The starting design is a 92-residue minibinder that sits against a DUF2314 domain-containing protein from Pirellulales.

Target: MKPTALLSCLAIAFSVTGCKSNPETLVVGGYDEAEMASATDRAISEVDAFISDLISERSEHYAVKAPIEDGGVTEHFWLTGVSFSNNRFTGTIDNEPGIVSNVTMGQQYSLGKTEISDWMFIRDGKMHGNYTMRPLLATMPEAEANMYRQMFATP

Starting design: MRRRRFKLVVDVSDGDLEELRELIRELVEEGYEVEVDRDNDGAMLAMAEVLARKAAEGDEEAEEMLAELLEILAERHFNRAVIEFTRDEEEE

A model of the two together, with the target as the first chain:
């Protein structure tokens, strides 16, 4: 692949600026990077509450999001079947790797509680956590975004 | 050393994934760090399962929400990825 392929990608997203010297998004409207970082910070700041709920087993569909590095690429994965022991989460990678090659779907993976990028569970028909979804709502049609907002337990 | 950060949000629904992999490989070779995030299809499927169970128990609100959610999921492109790439740059 050459700079020409990169320019072709940017040409497809012509309605956005920065296509020459600062390659940018892309297929949908962008999201605020600061909002995404803030979402992960929020998830980490509340991780002890997530752990308390997980240990009590009073909710369902517990998952944590794990950033996994391979060379110059970091790809995020949802881990399901989550347990917590020795200050670490262990779960099952529940996504097919798109880019990285050092893990596979169905593989067990462990990480420290502050190394996660997000968490979630479902209680009483509402989704708790999954804060990293909120910045992505701006990239969606308003009707779809409103549907997802109704599913969140908190804003 | 200043880090420049770029974001790419793509709807990877078909063969575009192969071209995207090649682009990412070249960005890494050029010194970019690339970050790829996930669509929430798994979370929404988990939500659909819960709503389906509540609807089977007679919860009409859950039934309505489930119908709307399934309609959205059926219309979505597969695998929306958020890709962030950064590199160290020399100051202007």
């Amino acid at each position: 692949m050459k700079p020409t392929a990169l320019l072709s990608c940017l040409a497809i997203a012509f309605s956005v600026t920065g296509c020459k010297s600062n390659p940018e998004t892309l297929v949908v409207g962008g999201y605020d990077e600061a909002e995404m970082a803030s979402a992960t910070d929020r998830a980490i700041s509340e991780v002890d509450a997530f752990i308390s709920d997980l240990i009590s087993e009073r909710s369902e569909h517990y998952a944590v999001k794990a950033p996994i590095e391979d060379g110059g690429v970091t790809e995020h994965f949802w881990l399901t079947g989550v347990s917590f022991s020795n200050n670490r989460f262990t779960g099952t990678i529940d996504n097919e790797p798109g880019i990285v090659s050092n893990v596979t779907m169905g593989q067990q993976y462990s990480l420290g509680k502050t190394e996660i990028s997000d968490w979630m569970f479902i209680r009483d028909g509402k989704m708790h956590g999954n804060y990293t979804m909120r910045p992505l709502l701006a990239t969606m049609p308003e009707a779809e975004a409103n549907m997802y907002r109704q599913m969140f337990a908190t804003p | 050393m200043r880090r420049r950060r770029f974001k790419l949000v793509v709807d990877v629904s078909d063969g575009d994934l192969e071209e995207l992999r090649e682009l990412i490989r070249e960005l890494v070779e050029e010194g970019y760090e690339v970050e790829v995030d996930r669509d929430n299809d798994g979370a929404m499927l988990a939500m659909a399962e819960v709503l389906a169970r509540k609807a089977a128990e007679g919860d009409e609100e859950a039934e309505e929400m489930l119908a709307e959610l399934l309609e959205i999921l059926a219309e979505r492109h597969f695998n929306r990825a958020v890709i962030e790439f950064t590199r160290d740059e020399e100051e202007e």

The binder's second strand pairs with target T74 and H76 through backbone hydrogen bonds, while its first strand runs past target L26, V27, Y31 and E33. Its first helix meets target I99, and its other two helices cover a largely nonpolar surface that includes target M120, I122, M147 and M151. Every structure and binding outcome here is computed, not measured.

Each mutant is made from the incumbent, the best design so far, and compared with it. Substitutions are always in the binder.

## Mutant 1

Q: What does E22D do in the first helix?

A: The prediction is essentially unchanged, and the starting design stays. The pose shifts, but neither acidic side chain makes lasting contact with the target.

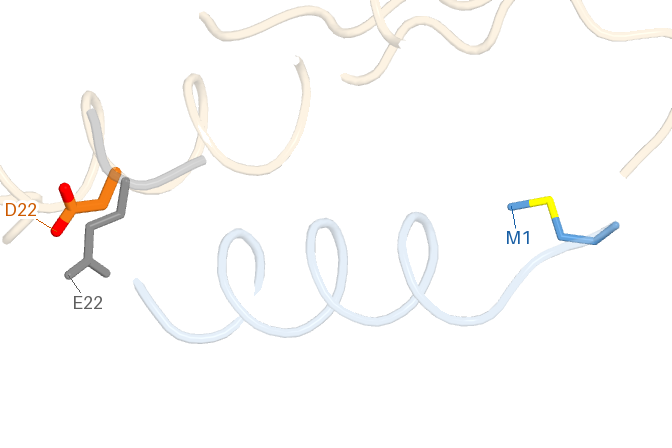
E22D near target M1, with the old side chain gray, the new one orange and target residues blue. In every panel, a dashed line is a polar contact in that particular model; a bond that most other predictions lack is treated as absent in the text.

## Mutant 2

Q: How does V36S+E84R, in the second and third strands, compare?

A: It comes out level in the prediction and is not kept. Binder S36 retains valine's backbone hydrogen bonds and its packing against target E75 and I99. Binder R84 removes a like-charge pairing with target E33, but the pose shifts and binder N40 loses its hydrogen bond to target N130, so the effects may cancel.

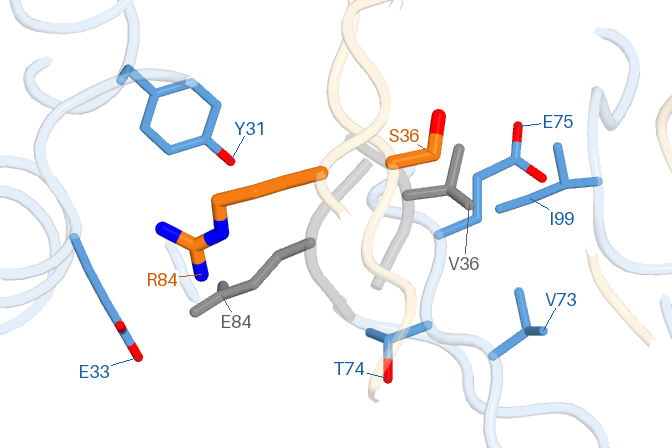
V36S+E84R with target Y31, E33, T74, E75 and I99.

## Mutant 3

Q: What follows from A43P, early in the second helix?

A: Predicted affinity increases, making this the incumbent. Alanine rests on target M120 and M127; proline keeps both and also reaches target W78. Its ring probably fills this nonpolar site more fully, and proline is often well tolerated in a helix's first turn.

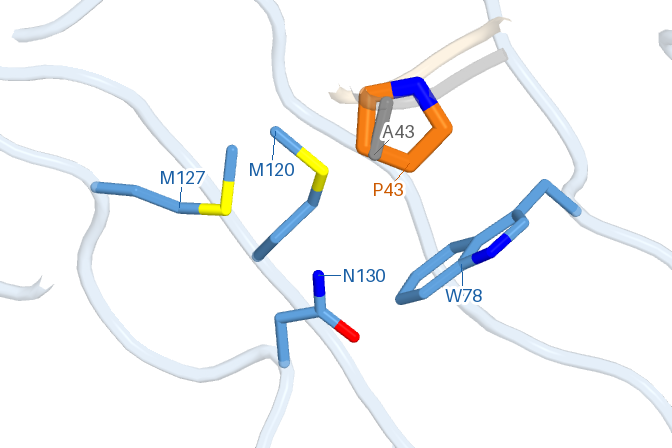
A43P with target W78, M120 and M127.

## Mutant 4

Q: How does F6L+E35Q fare in the first two strands?

A: The calculation shows no real preference, so the incumbent stands. In a shifted pose, binder residue 6 trades target L6 for L10 and L26. Binder Q35 keeps the hydrogen bond to target H76 and adds one to T74, without evident net benefit.

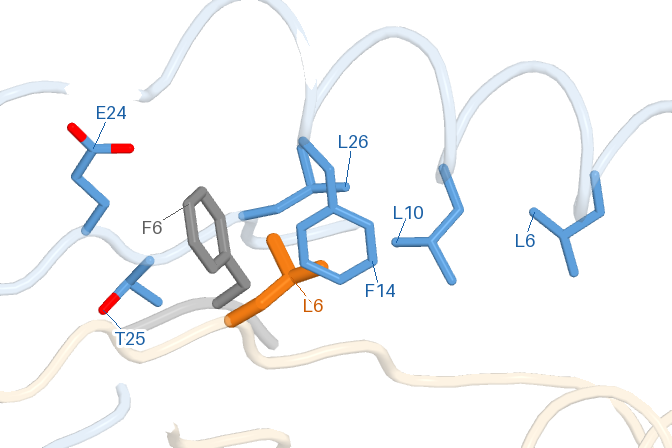
F6L with target L6, L10 and L26.

## Mutant 5

Q: What happens with R5S in the first strand?

A: Predicted affinity holds steady, and the mutant is set aside. Arginine forms a salt bridge with target E33, which serine only grazes. That ion pair appears dispensable.

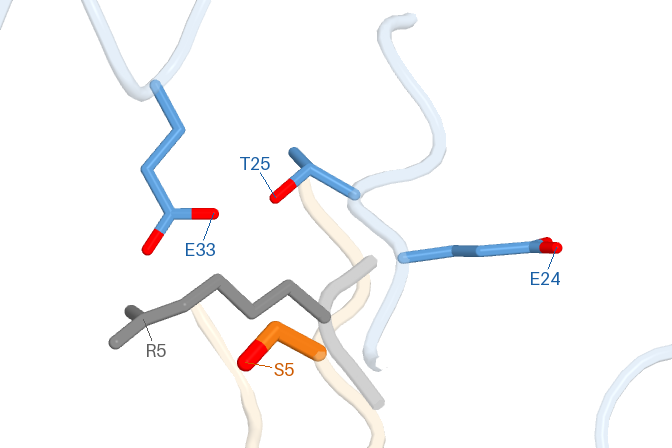
R5S with target E24, T25 and E33.

## Mutant 6

Q: What about E30D+K54P, in the first and second helices?

A: This is a predicted loss and is dropped. Binder residue 30 hardly reaches the target in either form. Proline at 54 gives up lysine's contact with target G125, and binder V50 leaves target E60. Proline this far along may distort the helix, though neither substitution is tested alone.

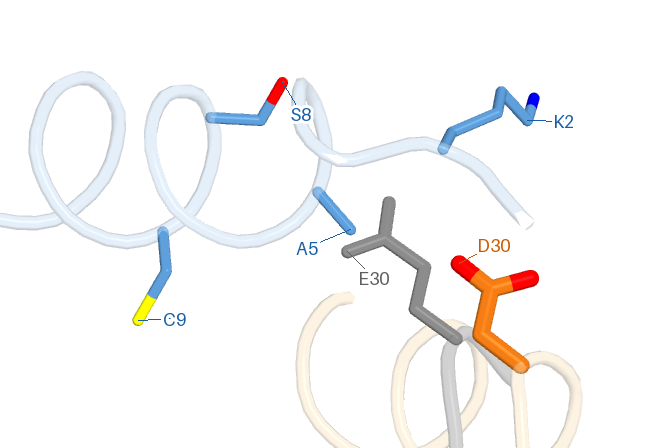
E30D with target K2, A5, S8 and C9.

## Mutant 7

Q: What is the effect of V9I in the first strand?

A: There is no clear predicted change, and valine stays. Both β-branched side chains lie against target T139, so the extra carbon seems to add little.

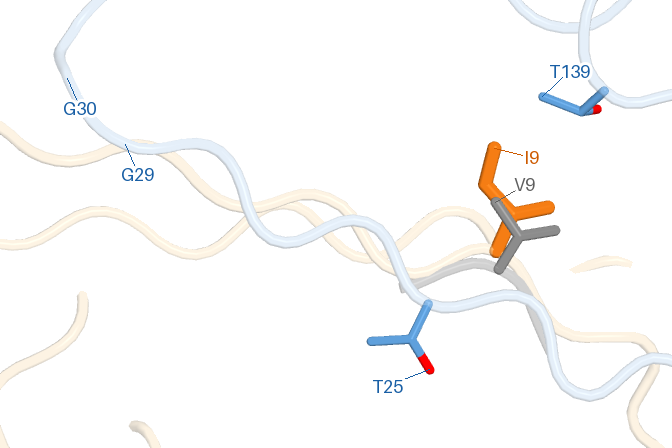
V9I with target T25, G29, G30 and T139.

## Mutant 8

Q: Where does K7M+E35S, in the first two strands, land?

A: It comes out ahead in the prediction and becomes the incumbent. Binder M7 keeps lysine's contact with target Y31 but leaves D32 and E33. Binder S35 still hydrogen-bonds to target H76, with less packing than glutamate. Removing two charges may lower the cost of shedding water, but the contacts neither explain the gain nor assign it to one substitution.

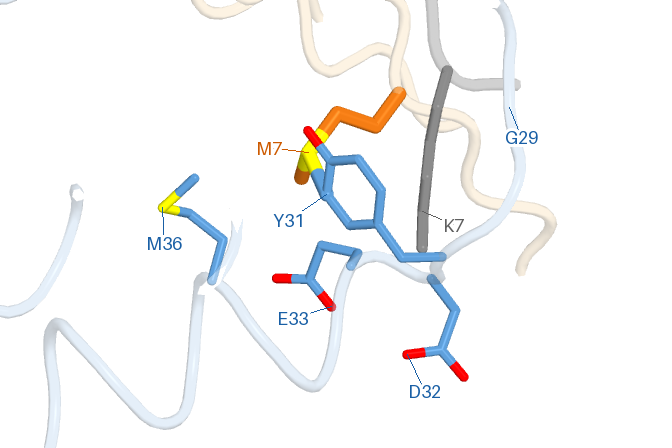
K7M with target Y31, D32 and E33.

## Mutant 9

Q: What comes of V36H+F78N, in the second strand and a later loop?

A: Predicted affinity is far lower, and the pair is discarded. Binder H36 preserves the strand pairing and adds contact with target E75, while N78 merely brushes target E144. Binder L20 and I24 lose target I99 and V73, respectively. Histidine may crowd this patch, although losing phenylalanine could also unsettle the binder.

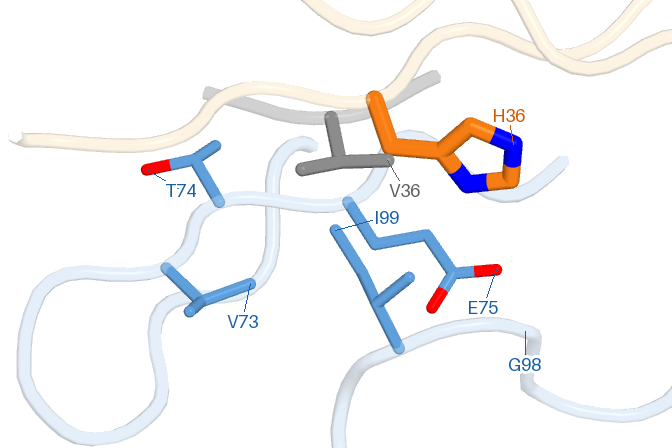
V36H with target V73, T74, E75 and I99.

## Mutant 10

Q: How does D11V+V50E, in the first strand and second helix, perform?

A: The prediction is about even, leaving the incumbent in place. Binder residue 11 loses its salt bridge to target K20. Binder E50 still touches target I122 but not E60, and the salt bridge between binder R53 and target E60 disappears. The contacts do not explain why these losses cost so little.

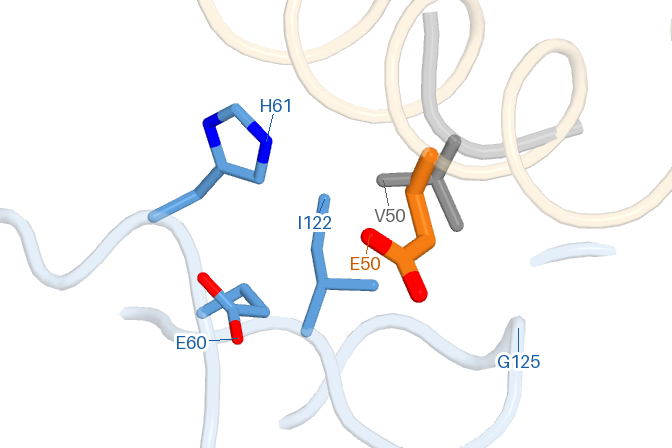
V50E with target E60, H61 and I122.

## Mutant 11

Q: What does I24W do in the first helix?

A: It brings a large predicted loss, so isoleucine stays. Isoleucine nestles against target V73 and I99, whereas tryptophan keeps only I99 and binder L20 loses its own contact there. The indole ring is probably too bulky for a site that accommodates a compact aliphatic group.

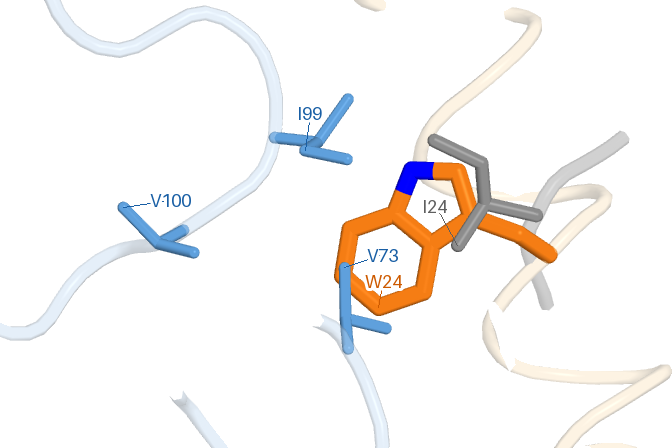
I24W with target V73, I99 and V100.

## Mutant 12

Q: How does V36I+E84R, in the second and third strands, turn out?

A: It is disfavored by the calculation and not retained. Binder I36 adds contact with target E75, and R84 hydrogen-bonds to target H76. However, binder R38 loses its salt bridge to target E75 and its hydrogen bond to the E96 backbone. Mutant 2 tolerates E84R alongside serine, which hints at isoleucine's bulk, but that comparison involves a different incumbent.

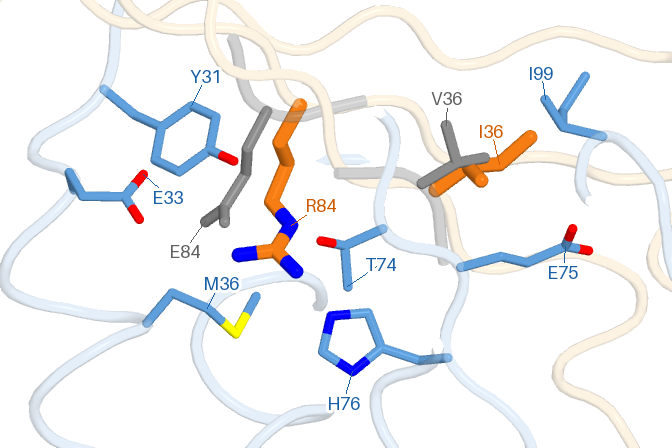
V36I+E84R with target M36, E75, H76 and I99.

## Mutant 13

Q: What results from R5S+F6Y in the first strand?

A: The pair gives a predicted gain and takes over as incumbent. Binder S5 touches target E33 without arginine's salt bridge, residue 6 leaves target L6 and skims V28, and binder R76 gains packing on target E144. R5S alone is neutral on an earlier incumbent, so tyrosine or the combination may matter, but the contacts offer no clear cause.

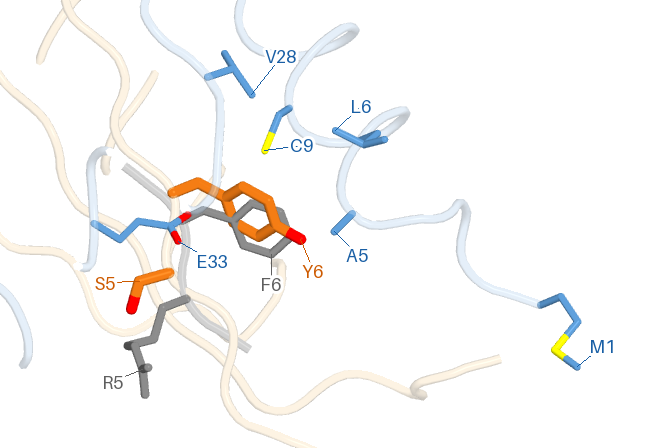
R5S+F6Y with target L6, V28 and E33.

## Mutant 14

Q: What about F85Y+T86A in the third strand?

A: It falls behind in the prediction and is left out. Neither original residue holds the target, and of the replacements only Y85 does, at target L6. The pose shifts and binder N40 loses target W78. The cost may be indirect, perhaps because alanine suits a strand less than threonine.

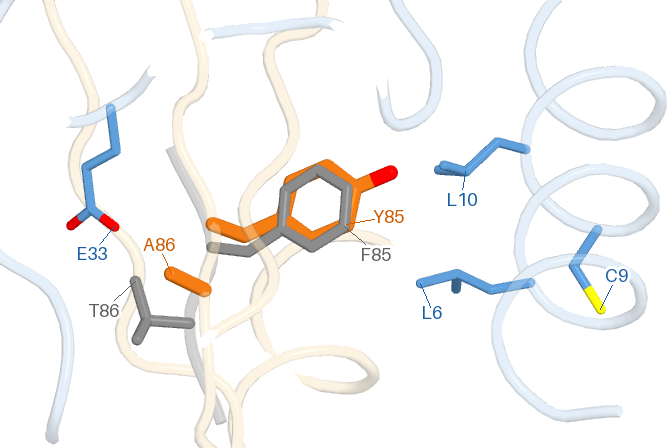
F85Y+T86A with target L6, C9, L10 and E33.

## Mutant 15

Q: How does V36A+M44E, in the second strand and second helix, compare?

A: Predicted affinity decreases, and the incumbent remains. Binder A36 keeps the backbone pairing but no longer reaches target I99. Binder E44 adds a hydrogen bond to target Y148, yet brings charge to a largely nonpolar surface. Either could contribute, and in the shifted pose binder R38 also loses its salt bridge to target E75.

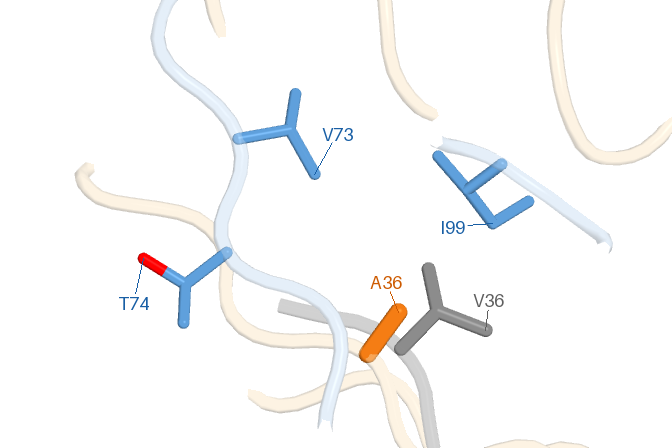
V36A with target V73, T74 and I99.

## Mutant 16

Q: What follows from N40R+R87N, in the loop after the second strand and in the third strand?

A: Predicted affinity is lower, so neither is carried forward. Binder R40 exchanges asparagine's contact with target W78 for F77 and a hydrogen bond to the H76 backbone, while N87 scarcely meets the target. The pose shifts, and binder R80 and L69 lose target E144 and M147, respectively. The longer arginine may be displacing the binder.

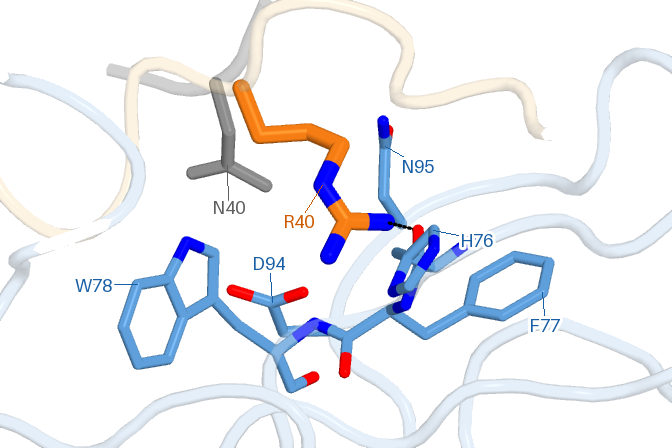
N40R with target H76, F77, W78 and N95.

## The resulting design

Mutant 13 is the overall best, carrying R5S+F6Y+K7M+E35S+A43P. Its predicted affinity is far higher than the starting design's, and its interface is modelled with confidence.

Final design: MRRRSYMLVVDVSDGDLEELRELIRELVEEGYEVSVDRDNDGPMLAMAEVLARKAAEGDEEAEEMLAELLEILAERHFNRAVIEFTRDEEEE

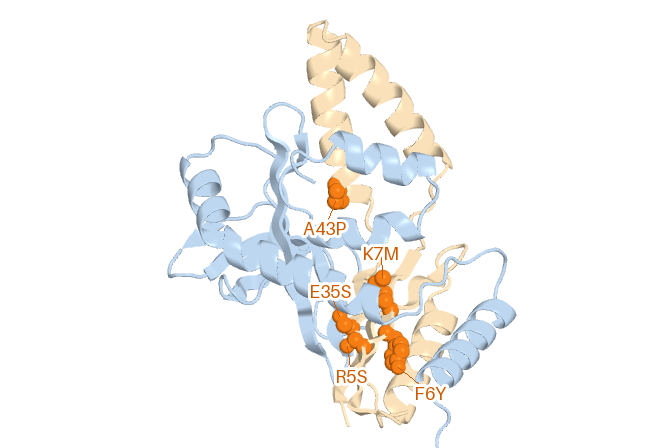
The final complex, with the target pale blue, the binder pale orange and side chains that differ from the start as orange spheres.

## What the predictions favor

The predictions favor a strand paired with target T74 and H76, flanked by compact nonpolar side chains. Binder L20, I24 and V36 cover target I99, with I24 also reaching V73. Tryptophan at 24 is strongly disfavored. At 36, serine is tolerated, while histidine, isoleucine and alanine appear in losing mutants, all tested only in pairs.

Proline at binder 43, against target W78 and M120, is the only individually demonstrated predicted gain. Around it, the best model places binder M44, M47, M65, L69 and I72 on the surface formed by target I122, M147, Y148 and M151. Binder D37, R38 and R80 form salt bridges with target K65, E75 and E144, and the latter two bridges vanish in some losing mutants.

Uncharged residues at binder 5, 7 and 35, with tyrosine at 6, are favored in combination, while 9 and 22 accept conservative changes. Beyond bulk near target I99, the paired results advise caution with proline at 54, glutamate at 44, arginine at 40 and changes at 85 and 86.